# Reading side-chain swaps in a minibinder for RimM

The target is ribosome maturation factor RimM from Bacillus anthracis: MTKWFNVGKIVNTHGVKGEIRVVSRTDFPEERYKVGNTLYISNEKGGEPFPVKITSHRQHKTFDLLTFEGYGNVNEVEQFKGSLLKVPEDQLGELAEGEYYYHEIIGCNVVTEEGEALGTIKEVLSPGANDVWVIKRPKGQDLLIPYIDDVVLQVNIENKLVTIHVTEGLL

The starting binder has 64 residues: RRVSEAALRPQRLRKGILAVFEAELEYGGDRISPETKRKLEQMIERYRELIERAERLMRAAERQ

In silico complex, binder last:
């Protein structure tokens, strides 16, 4: 059974020559979006992902802009709006320093600097440059934690432990 | 002296946090559950209020 990993979401088209706007769901966009790589398009509701081959990649503001072989105009790519970009597990490579796969982050316990347990990470949201981690608490509403250096102080994947700095407004 | 660096650093952090949440709301699409979307909107409003309050306090200090 192939295990699939989300590496981005197609949020809109860009121009008329087949570029699409992607919000990254990966910590490794330069690796995942490399020209010549194969990504897989899937809608959120299921179905087998189907392959597309990247022919160009550039960054534009908060987006990654991609084109795919065989999809050279806006009419051919408009159908992909709202779809996910995925890779199979066997495409996952060795991580660079300080980078984590989403499956390693989900399930980690979150504590404050003082050691107070807040909950566990249930979901990772990635709008581009920085993730937002969604924390399930034993009681109360989910917490949203931005993955930035001033807030996320330590990530220990081996112990499934994330330590955060609680600033005003965060909780 | 107009505004101290100590006052500016917390405000930069608030704005950074706000920008992250705003980007997620704008570009997250239909994948964001209604519950998570509502929490994002709540956090965005909270950080906008915190930023405005801090700006009012800094302006008041400058009048001295």
């Amino acid at each position: 059974m192939t295990k699939w990993f989300n590496v981005g979401k197609i949020v809109n088209t860009h121009g008329v020559k087949g570029e699409i706007r992607v919000v990254s769901r990966t910590d490794f966009p330069e690796e995942r979006y490399k020209v010549g790589n194969t990504l897989y398009i899937s809608n959120e509701k299921g179905g087998e992902p189907f392959p597309v081959k990247i022919t160009s990649h550039r960054q534009h503001k908060t987006f990654d802009l991609l084109t795919f072989e065989g999809y050279g105009n806006v009419n051919e790519v408009e159908q992909f709006k709202g779809s996910l970009l995925k890779v199979p597990e066997d495409q996952l490579g060795e991580l660079a320093e300080g980078e984590y796969y989403y499956h390693e982050i989900i399930g980690c316990n979150v504590v404050t600097e003082e050691g107070e347990a807040l909950g566990t990470i249930k979901e990772v949201l990635s709008p581009g440059a920085n993730d937002v981690w969604v924390i399930k608490r034993p009681k109360g509403q989910d917490l949203l934690i931005p993955y930035i250096d001033d807030v996320v102080l330590q990530v220990n994947i081996e112990n499934k432990l994330v330590t955060i700095h609680v600033t005003e407004g965060l909780l | 002296r107009r505004v101290s660096e100590a006052a500016l650093r917390p405000q930069r952090l608030r704005k950074g946090i706000l920008a992250v949440f705003e980007a997620e709301l704008e570009y997250g699409g239909d994948r964001i559950s209604p519950e998570t979307k509502r929490k994002l909107e709540q956090m965005i409003e909270r950080y906008r209020e915190l930023i405005e309050r801090a700006e009012r306090l800094m302006r008041a200090a400058e009048r001295q």

The binder's two helices lie against RimM strands carrying Leu125, Val132, Leu144 and Pro146, and against nearby loops, including the tail from Thr167 to Leu171. Every structure and binding effect here is computed, not measured. Each variant is compared with its parent, the best design up to that point.

## Leu50→Gln + Arg53→Met

In helix 2, Leu50 rests against RimM's Glu168, while Arg53 has no regular partner. What follows from swapping both?

The pair is predicted to impair binding severely, and the parent stays. No reliable bound arrangement emerges, so the contacts cannot show which swap is responsible.

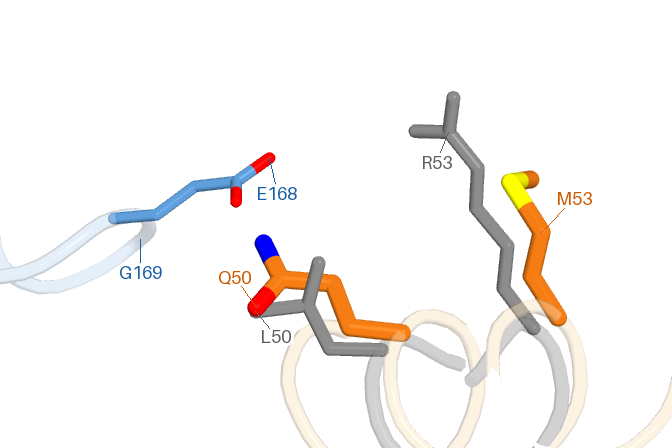
Leu50→Gln + Arg53→Met near RimM's Glu168 and Gly169, with old side chains gray, new ones orange and target residues blue. Throughout, dashed lines are the polar contacts of just the one model drawn; the text goes by what most predictions agree on, which may be fewer bonds.

## Leu40→Trp

Leu40, in helix 2, touches the target's Leu144. How does a larger hydrophobic residue fare?

The modelled interaction gets much weaker, with no dependable placement of the binder. Tryptophan is probably too bulky for this spot, and leucine remains.

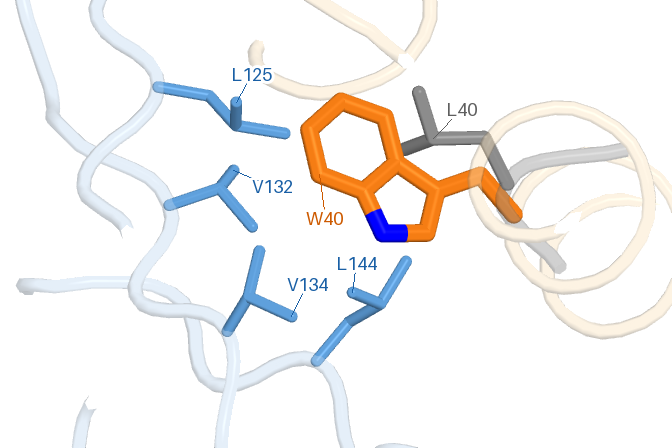
Leu40→Trp, laid onto the parent's pose, with RimM's Leu125, Val132, Val134 and Leu144.

## Glu24→Val

Glu24, in helix 1, lies against RimM's Leu125 and Pro127 and hydrogen-bonds to the backbone of its Ser126. What does valine do here?

It is predicted to improve binding, and this variant becomes the parent. Val24 gives up the hydrogen bond but keeps Leu125 and Pro127 and adds the target's Asn130 and Val132. This largely nonpolar patch probably suits a compact hydrocarbon better than a charge that prefers water.

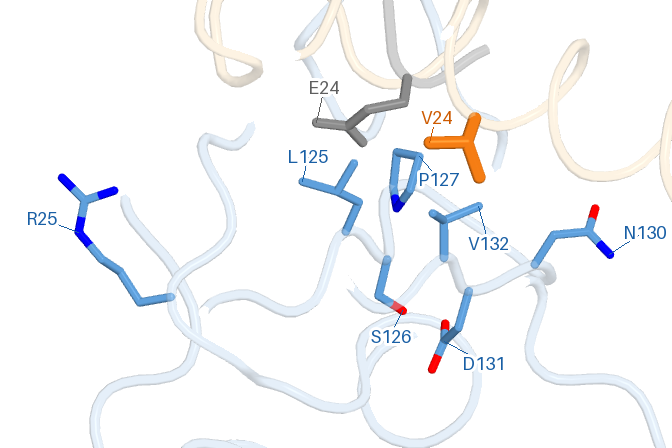
Glu24→Val among RimM's Leu125, Ser126, Pro127, Asn130 and Val132.

## Leu13→His + Phe21→Arg + Ala23→Lys + Gln42→Arg

In helix 1, Leu13 meets RimM's Asp150 and Thr167, Phe21 its Val132, Leu144 and Pro146, and Ala23 its Asn130. Gln42, in helix 2, grazes the target's Gln141. How does this more positive set perform?

Predicted binding is far weaker, no trustworthy pose is found, and the parent stands. Arginine among the nonpolar neighbours of position 21 is a plausible cause, though it is not isolated.

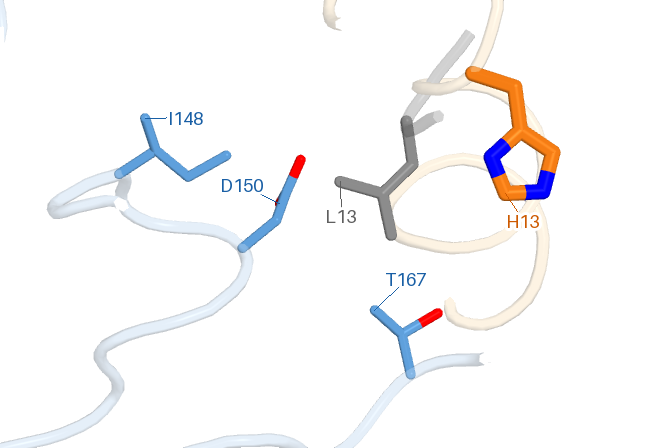
Leu13→His, laid onto the parent's pose, beside RimM's Ile148, Asp150 and Thr167.

## Ile17→Lys + Phe21→Leu

Ile17 contacts RimM's Pro146 and Val151, a helical turn from Phe21 and its nonpolar patch. What happens when both change?

The modelled interaction weakens sharply and the binder's position becomes uncertain, so neither swap is kept. A charge at 17 and the loss of the ring at 21 could each disrupt hydrophobic packing.

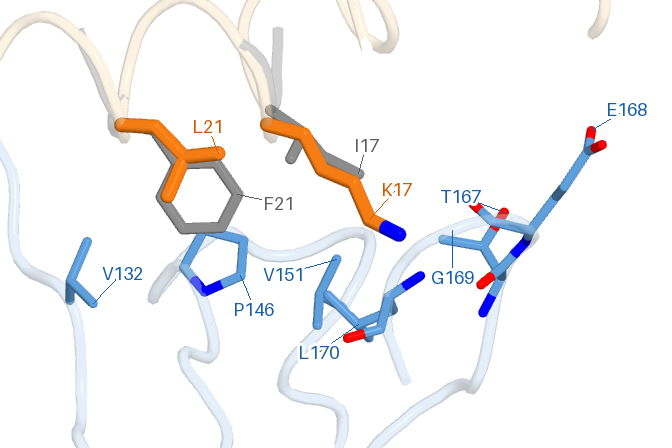
Ile17→Lys + Phe21→Leu, laid onto the parent's pose, near RimM's Val132, Pro146, Val151 and Leu170.

## Arg14→Phe + Arg46→Gln

Arg14, in helix 1, forms a salt bridge with RimM's Glu168. Arg46, in helix 2, touches the target's Gly169 and hydrogen-bonds to its backbone. What is the effect of replacing both arginines?

Predicted binding is essentially unchanged, and the parent is retained. Phe14 leans on Glu168, and Gln46 preserves the Gly169 contacts. The binder's Arg53 now pairs with Glu168, perhaps compensating for the lost salt bridge.

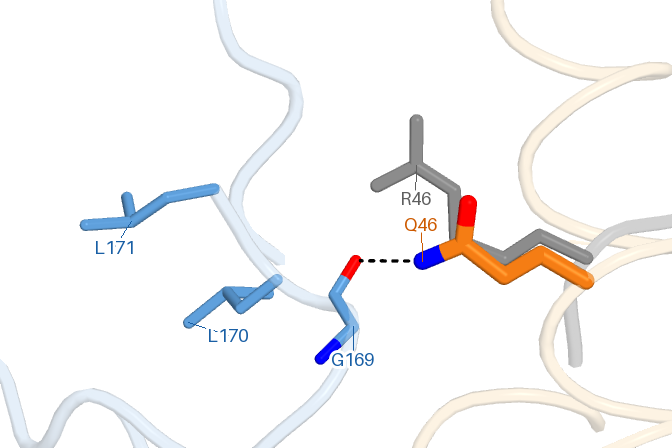
Arg46→Gln beside RimM's Gly169, Leu170 and Leu171.

## Tyr27→Ser + Tyr47→Ser

Tyr27, in helix 1, touches RimM's Pro127. Tyr47, in helix 2, rests on the target's Gly169 and hydrogen-bonds to the backbone of Glu168 and Leu170. How do serines compare?

They are predicted to impair binding and are dropped. Ser27 still meets Pro127 and adds RimM's Thr62, but Ser47 seems too short to reach the tail. The binder's Arg14 salt bridge and Arg46 hydrogen bond also vanish, suggesting a looser hold there, although neither swap is tested alone.

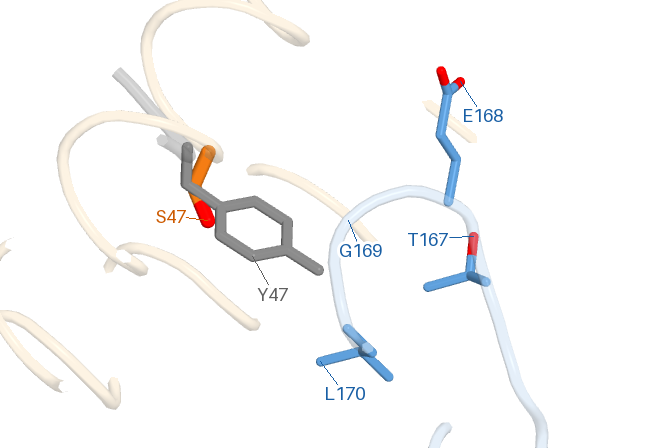
Tyr47→Ser facing RimM's tail from Thr167 to Leu170.

## Val20→Trp + Phe21→Val + Gly28→Ser + Leu50→Phe

Val20 and Phe21 both meet RimM's Pro146, with Phe21 also covering Val132 and Leu144. Gly28 brushes the target's Pro127, and Leu50 its Glu168. What comes of redistributing bulk this way?

The modelled interaction gets far weaker and lacks a credible pose, leaving the parent in place. Crowding at 20 or a gap at 21 might contribute, but the swaps cannot be separated.

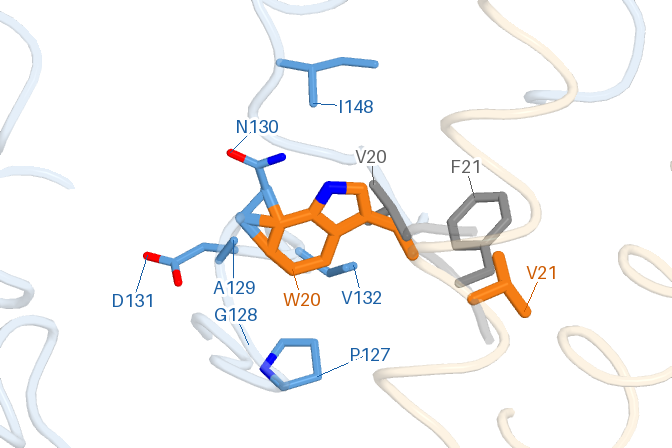
Val20→Trp + Phe21→Val, laid near RimM's Pro127 to Val132 and Ile148.

## Pro10→Gln + Lys39→Leu

Pro10, in helix 1, makes no lasting contact with RimM. Lys39, in helix 2, hydrogen-bonds to the target's Gln141 and lies against Leu144. Which way does this pair move binding?

The modelled interaction gets stronger, and both swaps carry forward. Leu39 nestles against Gln141, Asp142 and Leu144, plausibly covering this surface better than flexible, charged lysine. Gln10 stays clear of RimM, but removing proline may steady its helix, so either swap could contribute.

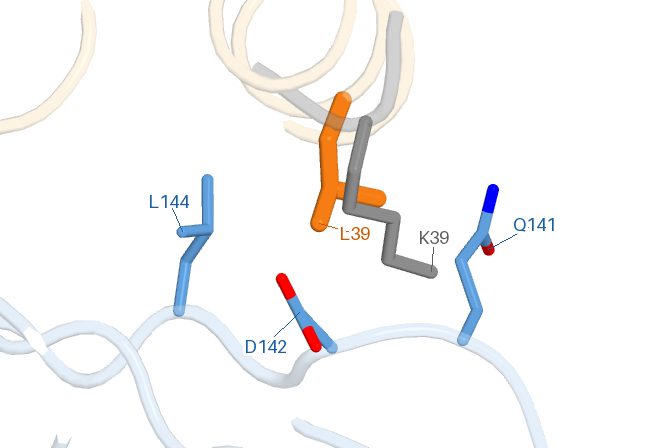
Lys39→Leu with RimM's Gln141, Asp142 and Leu144.

## Ile17→Val + Arg31→Tyr + Met43→Leu + Leu50→Tyr

Ile17 touches RimM's Pro146 and Val151, Met43 its Leu170, and Leu50 its Glu168. Arg31, ending helix 1, forms a salt bridge with the target's Asp64 and a hydrogen bond to the Thr62 backbone. How does the combination do?

It is predicted to impair binding greatly and is set aside. Val17 loses Val151, Tyr31 finds no partner, and Leu43 trades Leu170 for Leu144. Tyr50 adds Gly169, which apparently cannot offset these losses. The binder's Glu35 also comes near RimM's like-charged Asp142.

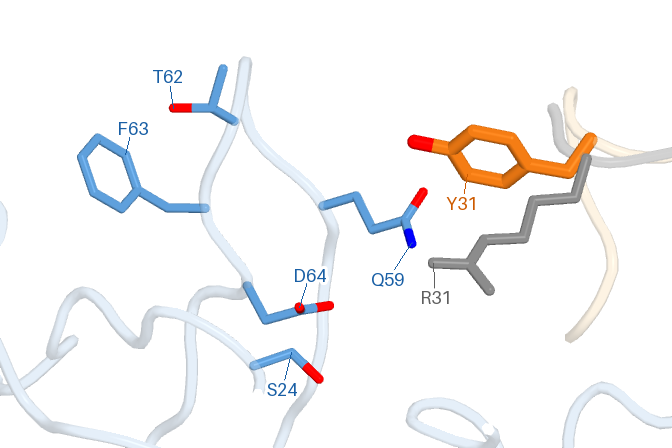
Arg31→Tyr near RimM's Thr62, Phe63 and Asp64.

## Leu13→Tyr + Val24→Leu

Leu13 contacts RimM's Asp150 and Thr167, while Val24 meets its Leu125, Pro127, Asn130 and Val132. What happens if both grow?

The modelled interaction gets weaker, so the parent holds. Tyr13 keeps only Asp150, and Leu24 loses Asn130. One or both larger side chains may fit less closely.

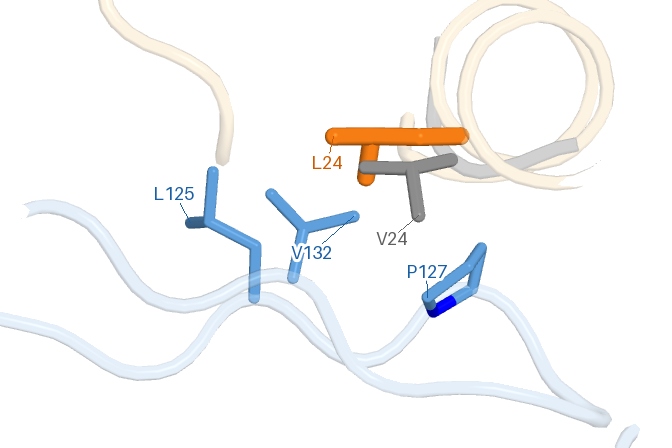
Val24→Leu, with the old binder laid onto the new pose, beside RimM's Leu125, Pro127 and Val132.

## Gln42→Arg

Gln42 only skims RimM's Gln141. What does arginine do here on its own?

Predicted binding stays level, and the parent is kept. Arg42 is just as peripheral, which suggests that this swap did not drive the earlier loss when it accompanied Leu13→His + Phe21→Arg + Ala23→Lys.

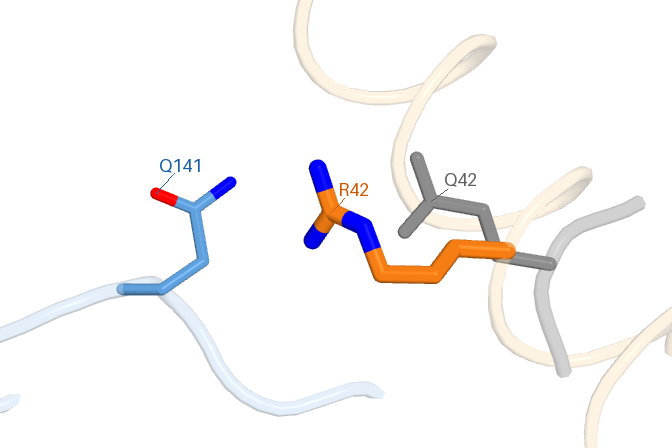
Gln42→Arg near RimM's Gln141.

## Lys37→Arg

Lys37, in helix 2, has no persistent partner on RimM. How does arginine compare?

The modelled interaction is about the same, so lysine stays. Arg37 retains the charge and likewise leaves the target alone.

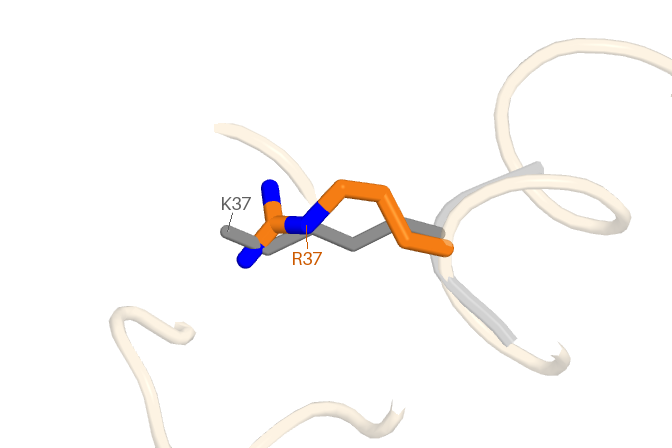
Lys37→Arg, with no target residue close enough to draw.

## Val3→Pro + Phe21→Tyr + Ile32→Tyr + Glu49→Arg

Phe21 covers RimM's Val132, Leu144 and Pro146, and Ile32, in the loop between the helices, just reaches its Leu125. Val3, near the binder's start, and Glu49, in helix 2, lie off the interface. What do these swaps yield?

Together they are predicted to improve binding, giving a new parent. Tyr21 preserves the ring's contacts and adds a hydrogen bond to the Leu144 backbone. Tyr32 settles against Leu125, as does the binder's Thr36, and Val24 gains RimM's Asp131. Pro3 and Arg49 remain off the interface. The tyrosines offer the likeliest explanation, though neither is isolated.

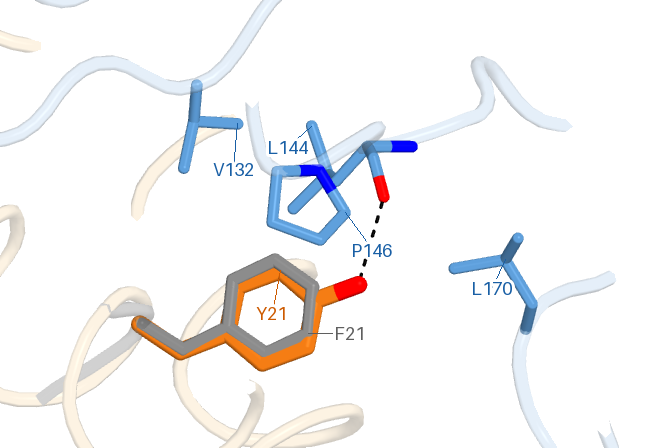
Phe21→Tyr with RimM's Val132, Leu144, Pro146 and Leu170.

## Tyr47→Lys

Tyr47 lies on RimM's Gly169 and hydrogen-bonds to the backbone of Glu168 and Leu170. What does lysine do beside that acidic glutamate?

It is predicted to impair binding heavily, so tyrosine stays. Lys47 keeps only the Glu168 backbone bond. Elsewhere, Leu13 loses RimM's Thr167 to Ile17, and Val24 loses the target's Asn130 and Asp131. Tyrosine's rigid ring and hydroxyl probably secure the tail in a way neither lysine nor serine can.

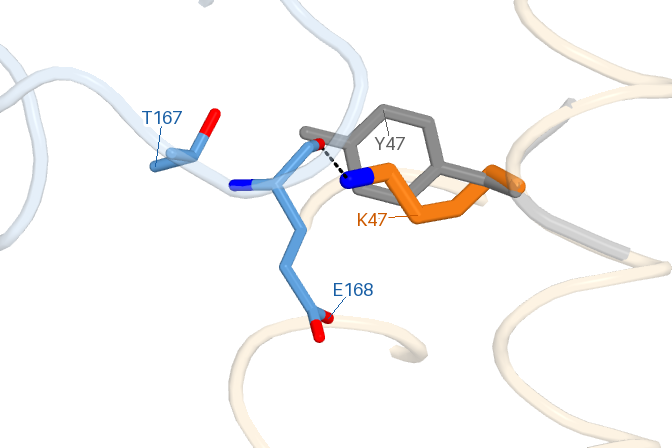
Tyr47→Lys, with the old binder laid onto the new pose, near RimM's Thr167 and Glu168.

## Glu5→Ala

Glu5, early in helix 1, does not regularly meet RimM. What does removing its charge do?

Predicted binding hardly moves, and the parent remains. Ala5 is also off the interface, which probably explains the indifference.

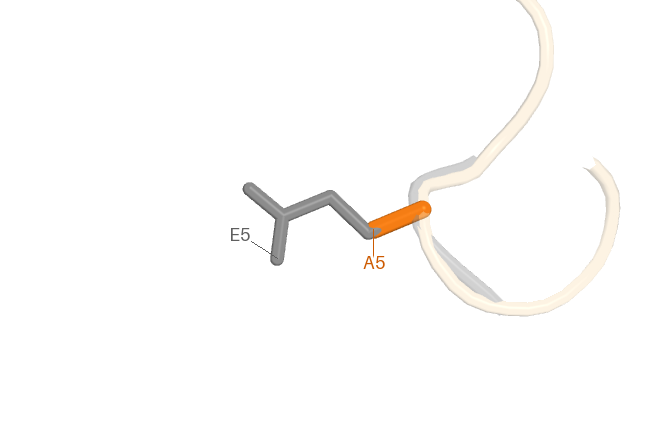
Glu5→Ala, with no target residue near enough to draw.

## What RimM wants from a binder

The best design carries Val3→Pro + Pro10→Gln + Phe21→Tyr + Glu24→Val + Ile32→Tyr + Lys39→Leu + Glu49→Arg. It is predicted to bind far better than the start, with a confidently modelled interface.

Its sequence is: RRPSEAALRQQRLRKGILAVYEAVLEYGGDRYSPETKRLLEQMIERYRRLIERAERLMRAAERQ

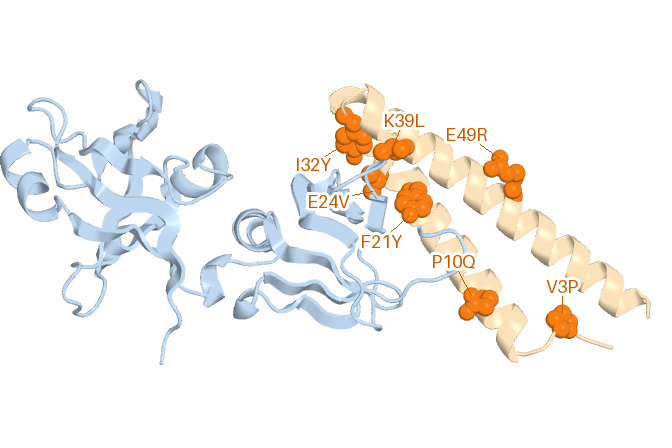
The whole final complex, with RimM pale blue, the binder pale orange and side chains that differ from the start as orange spheres.

The predictions favor close-fitting nonpolar side chains over RimM's Leu125, Val132, Leu144 and Pro146. Single swaps support the binder's Val24 over glutamate and Leu40 over tryptophan. Combined swaps point less firmly to Leu13, Ile17, Leu39, Tyr32 and an aromatic ring at 21, where tyrosine also reaches the target's backbone.

At RimM's tail, the predictions favor Tyr47 for its ring and backbone hydrogen bonds, flanked by the binder's Met43 and Leu50. Binder positions 5, 37 and 42 tolerate the swaps tried, as do 14 and 46 together. The changes to avoid are extra bulk at 40, loss of Tyr47 and, more tentatively, charges or smaller side chains at 17 and 21.